The target was the phage gp6-like head-tail connector protein, and the sequence used here may be one domain of it.

Target sequence: MIKVLIATSEELCKDVLRVDELVDTPLIRSAMLYAVAYLFEHREEANHHDLKETLYHLLGGLRKEVF

Starting binder design, a minibinder: SEDEIELQVIVIIVSQDPNVVEELAKYLKKRAKKASKKEKKIIKKVAKHFIKLLKKAIKVDKKNKKKLKKILKLYKKLIKKAN

In silico complex, binder last:
């Protein structure tokens, strides 16, 4: 189960940052840790909109612009 | 239960790399200075979550207890600053 939570968290962070691979930085590690813990606590919920919104704001300074 | 064991693993990961959690607190403190009302709400949500994890880590990690308590204080101050 923890491996699935890690994989899901990684894909969410990639989606929020609009990158193919995550850079190993303290901020991204922190975001991963937050996401894994959140998904574990909320794994029975179908909707993770709150998590994605939180990651979106947490990682906003690193996000590449898409236009 | 397997779910409680996995939660303990997540708490232990926080204990093994507490510098990462400390650096996030410092980063969020800088952002709180210029944060909108909505961003402050997000910062508080993240801080409250790590406060829960840090409290659990302090109970199980006697080796890093002093450092984890320092980081816990940083997150508590962060919540006050984001108000």
């Amino acid at each position: 189960m923890i491996k699935v939570l890690i994989a899901t968290s990684e894909e969410l962070c990639k989606d929020v940052l609009r990158v193919d691979e995550l850079v190993d930085t303290p901020l991204i590690r922190s975001a991963m840790l937050y996401a894994v813990a959140y998904l574990f606590e909320h794994r029975e919920e179908a909707n993770h909109h709150d998590l994605k919104e939180t990651l979106y704001h947490l990682l906003g300074g690193l996000r590449k612009e898409v236009f | 239960s397997e779910d409680e064991i996995e939660l303990q693993v997540i708490v232990i990961i926080v204990s093994q790399d507490p510098n990462v959690v400390e650096e996030l607190a410092k980063y969020l403190k800088k952002r709180a200075k210029k944060a909108s009302k909505k961003e402050k709400k997000i910062i508080k949500k993240v801080a409250k979550h790590f406060i829960k994890l840090l409290k659990k880590a302090i109970k199980v990690d006697k080796k890093n207890k002093k450092k984890l308590k320092k980081i816990l204080k940083l997150y508590k101050k962060l919540i006050k600053k984001a108000n």

Structures and binding effects alike were computed with a model, not measured in the laboratory.

The first design carried E39Q + F50Y, both on the binder's third helix. In the starting design E39 had no lasting contact with the target, whereas F50 lay against target residues L33 and Y34. Predicted affinity was lower than for the starting design, which therefore remained the incumbent. The model did not settle on a reliable docked arrangement, so the new contacts could not be read. Placing a polar hydroxyl beside L33 may have been unfavorable, but the two mutations were not separated.

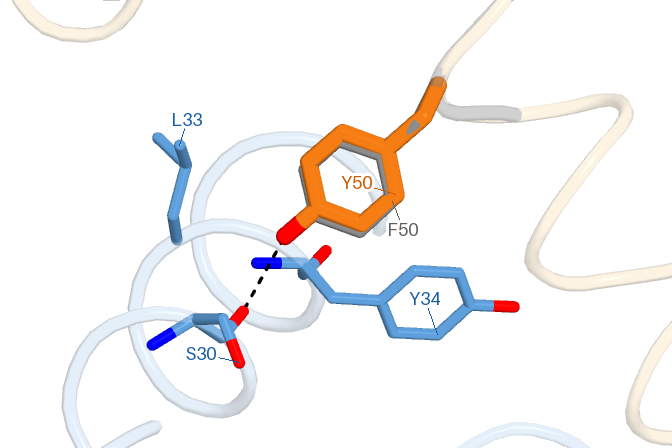
Close-up of binder mutation F50Y, with the old side chain in gray, the new one in orange and target residues S30, L33 and Y34 in blue. Each close-up shows one of several predicted models, with close polar atoms joined by dashes; the description keeps to bonds found in a majority of the models.

The next design combined E6R + E23R + L24H + R31Q. On the first helix, E6 touched target residues M1 and F40. On the second, E23 lay near P26, L24 packed against S30, and the R31 side chain hydrogen-bonded to the backbone of H57 and L58. The predicted effect was negative, and the incumbent was kept. No dependable interface was modelled for the variant. Two acidic residues had become basic, a nonpolar one polar and a charged one neutral, so the loss cannot be assigned to any single change.

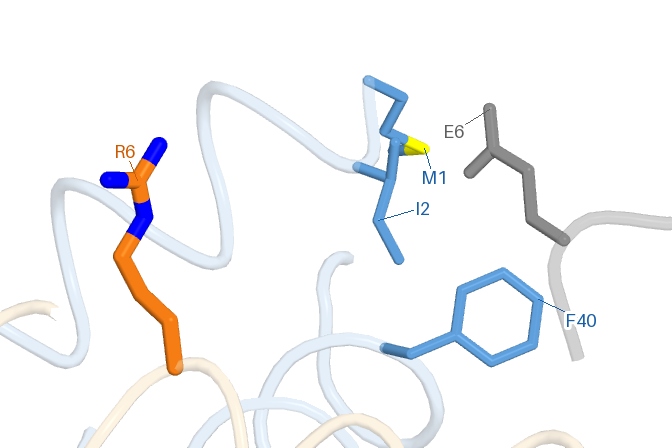
Close-up of binder mutation E6R, laid onto the earlier design's pose, with target residues M1, I2 and F40.

F50Q then tested position 50 alone. The phenylalanine being replaced still packed against target residues L33 and Y34. By the model, the variant was less likely to bind, and the incumbent stood. Again the predicted pose was too uncertain to show what Q50 would touch. Glutamine is polar and lacks an aromatic ring, which probably makes it a poor substitute beside a leucine and a tyrosine.

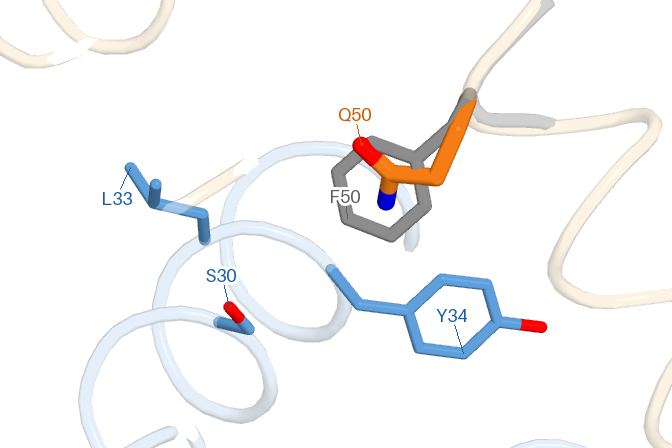
Close-up of binder mutation F50Q, with target residues S30, L33 and Y34.

K52I addressed a charged contact further along helix 3, where K52 formed a salt bridge with target residue E41. Predicted affinity was essentially unchanged, and the incumbent was retained. I52 made no lasting contact with the target, and binder residue K45 no longer packed against D50. Isoleucine cannot pair with an acid, so the salt bridge had apparently contributed little to the prediction.

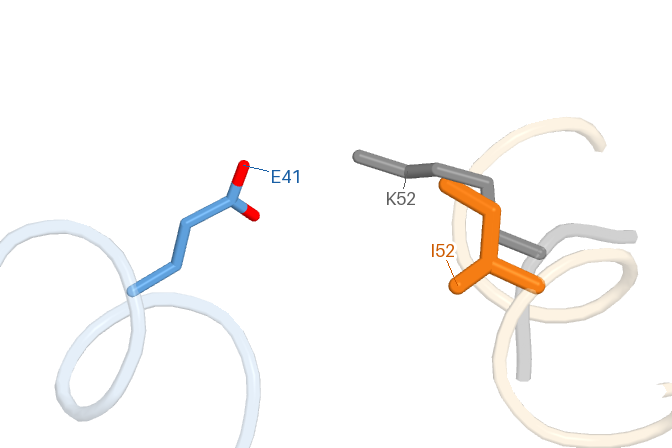
Close-up of binder mutation K52I, with target residue E41.

In the R31K design, one basic residue replaced another on helix 2. The R31 side chain had hydrogen-bonded to the backbone of target residues H57 and L58. The model predicted no appreciable effect, so the incumbent did not change. K31 kept only a marginal contact with H57. The positive charge was preserved, which may have helped offset the lost hydrogen bonds.

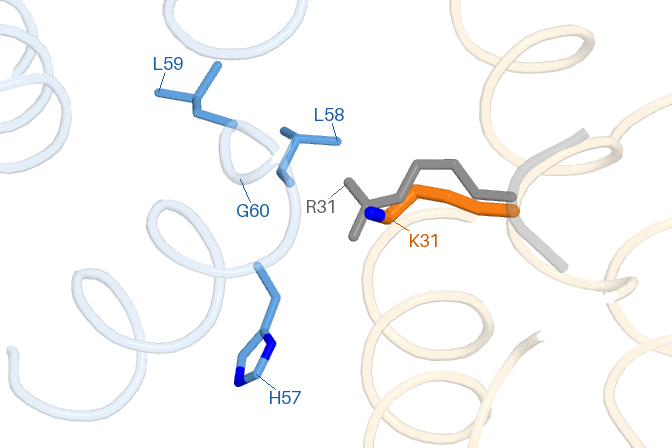
Close-up of binder mutation R31K, with target residues H57, L58, L59 and G60.

L7S moved to helix 1, where L7 rested against target residue F40. The variant was about as likely to bind as the incumbent, by the model, and did not replace it. S7 still touched F40, and the neighboring binder residue V9 gained a contact with I2. The small polar side chain was evidently tolerated, suggesting that this position did not depend on leucine's larger nonpolar surface.

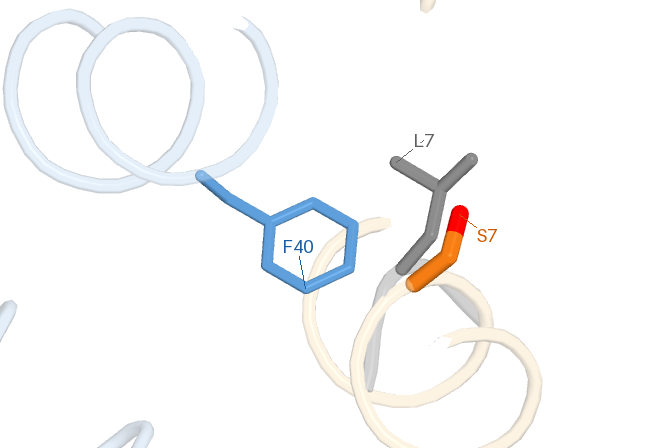
Close-up of binder mutation L7S, with target residue F40.

L7K placed a long, charged side chain at the same position, again in place of the leucine against F40. Predicted affinity once more stayed level, and the incumbent was carried on. K7 also packed against F40, although binder residue I10 lost its contact with V36 and K45 its packing on D50. Lysine's long hydrocarbon portion could plausibly cover the ring much as leucine had.

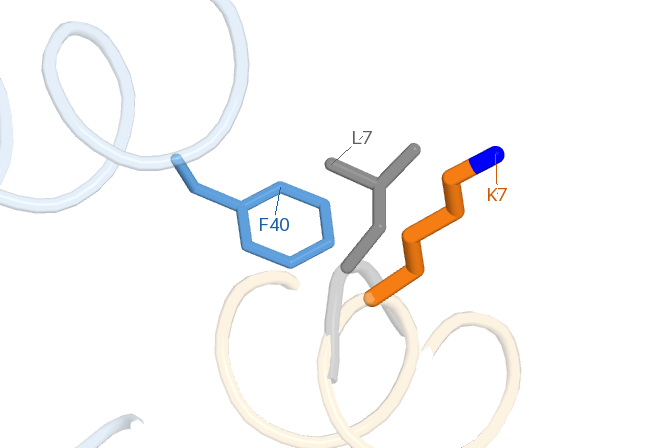
Close-up of binder mutation L7K, with target residue F40.

The following design joined D17N + H49L. D17, in the loop between helices 1 and 2, formed a salt bridge with target residue R29. H49, on helix 3, packed against Y34, A37 and Y38. The predicted effect was positive, and this design became the incumbent. N17 had no steady contact with the target, while L49 touched the same three residues as the histidine. Binder residue Y27 gained a hydrogen bond to the backbone of L58, and L53 lost its packing on A37. Leucine's nonpolar side chain may suit the surface around A37 better, but the pair was tested only together.

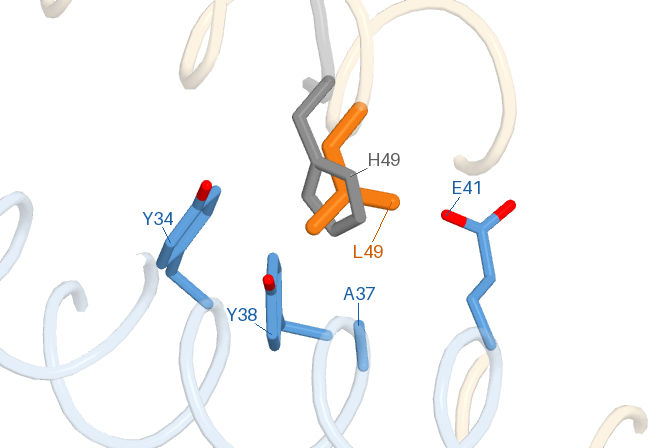
Close-up of binder mutation H49L, with target residues Y34, A37, Y38 and E41.

K41R was applied to this new incumbent at a helix 3 position that had no steady contact with the target. The prediction was practically indistinguishable from the incumbent's, which was kept. R41 came only marginally near target residue E53. Elsewhere, binder residue D3 packed against R43 and V9 against I2. Because the mutation preserved charge and added little contact, a neutral result was unsurprising.

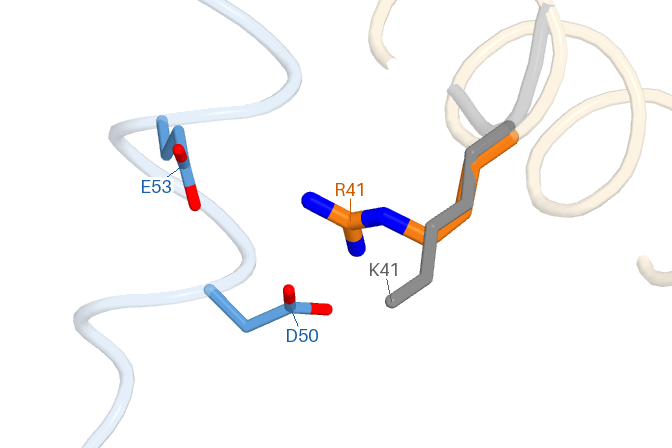
Close-up of binder mutation K41R, with target residues D50 and E53.

K45V changed a helix 3 lysine that formed a salt bridge with target residue D50. Predicted affinity was lower, and the variant was set aside. V45 had only a slight contact with Y34 and, being uncharged, could not restore the pairing with D50. Loss of that charge complementarity is a likely reason for the decline.

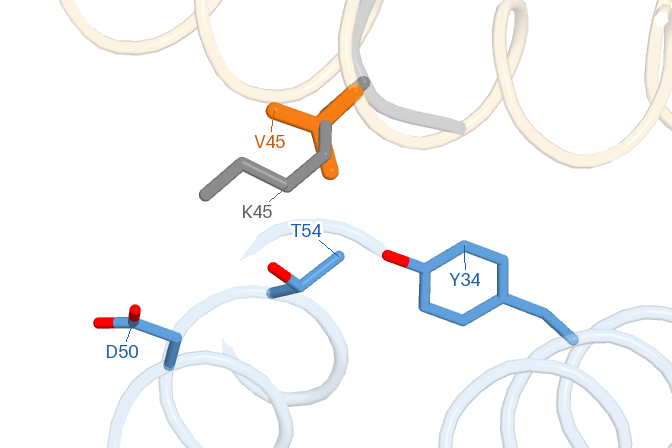
Close-up of binder mutation K45V, with target residues Y34, D50 and T54.

F50V returned to the phenylalanine that packed against target residues L33 and Y34, this time with a nonpolar replacement. By the model, the variant was far less likely to bind, and the incumbent remained in place. No trustworthy pose was obtained. Valine is nonpolar but much smaller and not aromatic, so hydrophobic character alone was probably insufficient here.

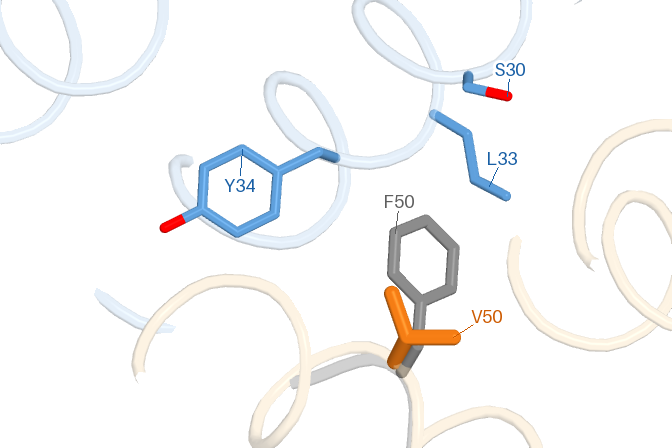
Close-up of binder mutation F50V, with target residues S30, L33 and Y34.

E2R + L7V altered two helix 1 positions. E2 lay at the margin of target residue M1, and L7 packed against F40. The predicted effect was neutral, leaving the incumbent unchanged. R2 came close to the like-charged R43, and V7 had no steady target contact. Binder residue D3 lost its salt bridge with R43, E6 its contact with M1, and I10 its contact with I2. In compensation, perhaps, V9 packed against F40, I13 against A37 and N17 against L33.

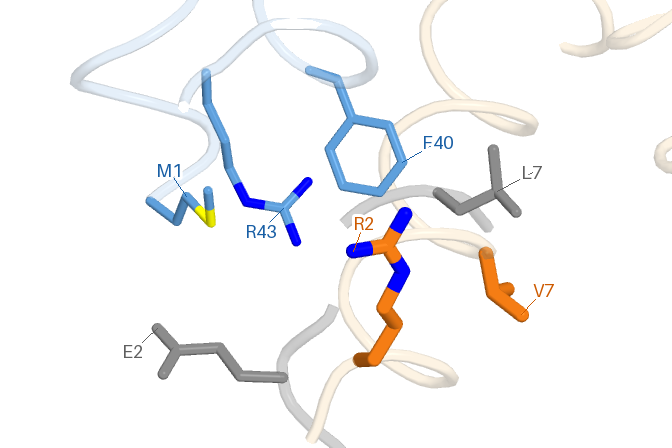
Close-up of binder mutations E2R and L7V, with target residues M1, F40 and R43.

V20A shortened a side chain near the start of helix 2. V20 had packed against target residues R29 and S30. Predicted affinity was much higher, and V20A became part of the incumbent. A20 touched P26 and R29, and its backbone hydrogen-bonded to S30. Binder residue N17 gained a hydrogen bond to R29 and packing against R29 and L33, whereas Y27 lost its hydrogen bond to the backbone of L58. The smaller alanine may have allowed a closer fit around this part of the target.

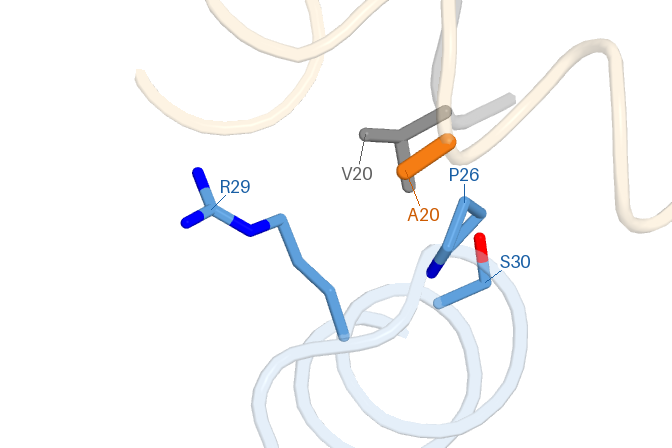
Close-up of binder mutation V20A, with target residues P26, R29 and S30.

E6A + I13L + E23Q + K52R were then introduced together. In the incumbent, the E6 side chain hydrogen-bonded to the backbone of target residues M1 and I2 and also packed against F40. I13 touched L33, E23 touched P26, and K52 formed a salt bridge with E41. The predicted effect was positive, and all four mutations were carried forward. A6 still packed against M1 and F40, L13 had only a light contact with L33, Q23 stayed on P26, and R52 kept the salt bridge with E41. Binder residue E2 gained a hydrogen bond to the backbone of M1, but the backbone hydrogen bonds from A20 and V21 to S30 were lost. Removing the charge at position 6 may have suited its nonpolar surroundings, though the contributions cannot be separated.

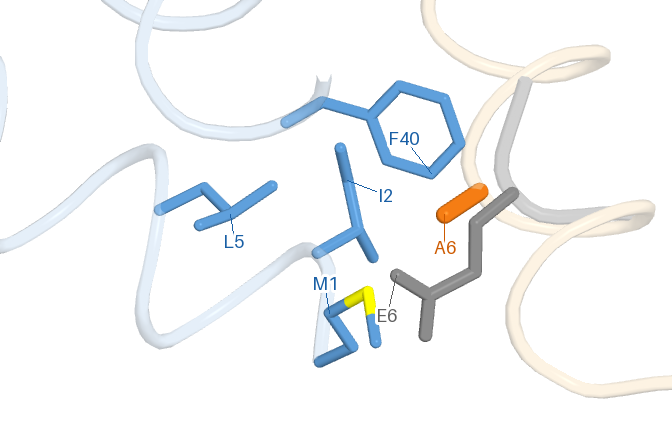
Close-up of binder mutation E6A, with target residues M1, I2, L5 and F40.

L24I exchanged one nonpolar residue for another of equal size on helix 2, where L24 packed against target residues S30 and L58. Predicted affinity was lower, and the incumbent was retained. I24 kept both contacts and added L27, while A20 and V21 regained backbone hydrogen bonds to S30. The listed contacts therefore do not explain the decline; the different branching of the side chain may have mattered.

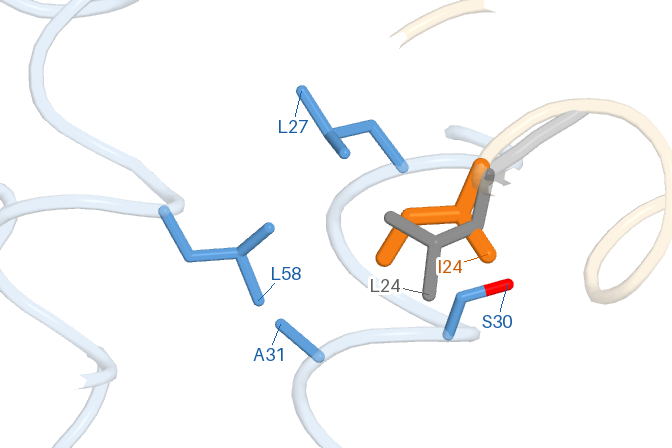
Close-up of binder mutation L24I, with target residues L27, S30, A31 and L58.

I42L made a similar exchange on helix 3, where I42 packed against target residues T54 and H57. The model gave the variant and the incumbent nearly equal chances of binding, and the incumbent stayed. L42 touched the same two residues. Similar size and nonpolar character probably made the two side chains interchangeable here.

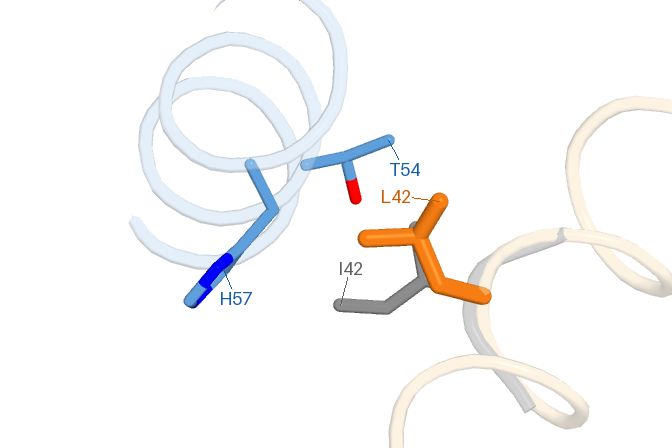
Close-up of binder mutation I42L, with target residues T54 and H57.

The next design carried D3L + L28A + I42M + R52H. D3 packed against target residues F40 and R43 and formed a salt bridge with R43. L28 lay at the edge of L58, I42 packed against T54 and H57, and R52 formed a salt bridge with E41. The predicted effect was negative, and the incumbent was kept. L3 packed against M1 and R43 without the charge pairing, A28 had no steady contact, M42 added E53 to its contacts, and H52 only grazed E41. K45 also lost its hydrogen bond to T54. Weaker charge pairing may have contributed, but no single mutation can be blamed.

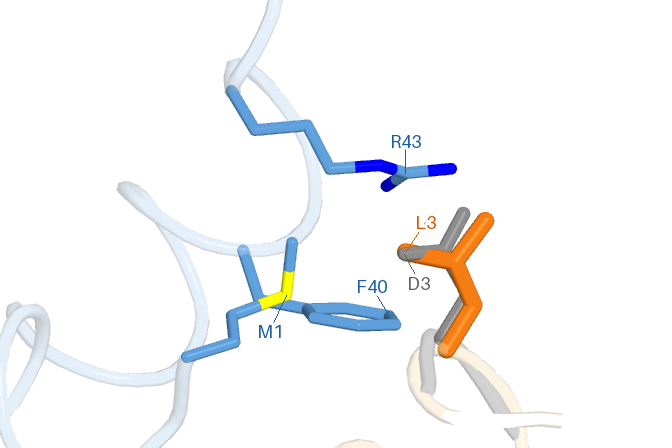
Close-up of binder mutation D3L, with target residues M1, F40 and R43.

D3R + A20D + F50Y + R52H combined changes on all three helices. D3 and R52 formed salt bridges with target residues R43 and E41, A20 packed against P26 and R29, and F50 packed against L33 and Y34. By the model, this design was far less likely to bind, and it was not adopted. R3 lay close to the like-charged R43, and H52 barely reached E41. D20 gained a salt bridge with R29, but N17 lost its contacts with that residue. Y50 kept Y34 and hydrogen-bonded to the backbone of S30, but no longer packed against L33. Charge repulsion at R43 is one plausible contributor among several.

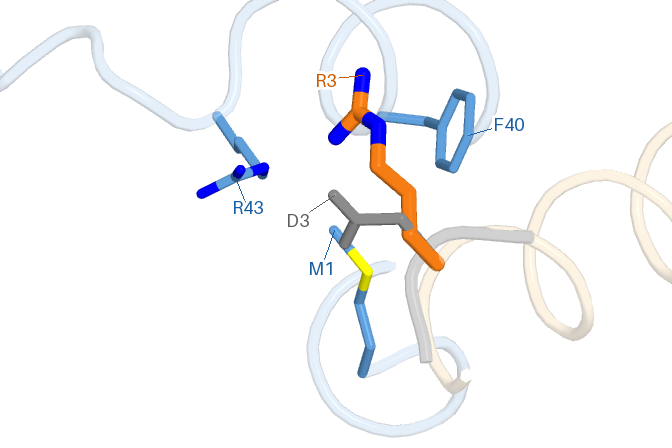
Close-up of binder mutation D3R, with target residues M1, F40 and R43.

The best design overall was thus the incumbent that had gained E6A + I13L + E23Q + K52R, on top of D17N + H49L and V20A. Its predicted affinity was much higher than that of the starting design.

Final binder design: SEDEIALQVIVILVSQNPNAVEQLAKYLKKRAKKASKKEKKIIKKVAKLFIRLLKKAIKVDKKNKKKLKKILKLYKKLIKKAN

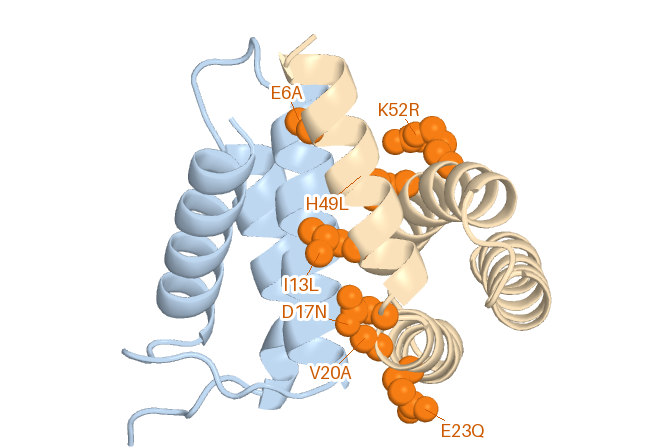
The whole final complex, with the target in pale blue, the binder in pale orange and the side chains that differ from the starting design as orange spheres.

Taken together, the predictions favored a binder with a largely nonpolar center and charges matched to the target around it. Position 50 most clearly called for phenylalanine against L33 and Y34: glutamine and valine each lowered predicted affinity alone, and tyrosine appeared only in combinations that did worse. Position 20 favored a small side chain, since alanine alone brought a large predicted gain near P26 and R29. Leucine was preferred to isoleucine at position 24, whereas either served at position 42 against T54 and H57.

At position 45, the predictions favored lysine near D50 and T54 over uncharged valine. An acid at position 3 could pair with R43, and a basic residue there is best avoided, although this rests on combined mutations and one neutral design had lost that salt bridge. A basic residue at position 52 could pair with E41, but isoleucine was tolerated there. Position 31 accepted either arginine or lysine near H57. Leucine at position 49 and alanine at position 6 belonged to improved combinations, so their individual value remains uncertain. Position 7, beside F40, was permissive and offered little evident leverage.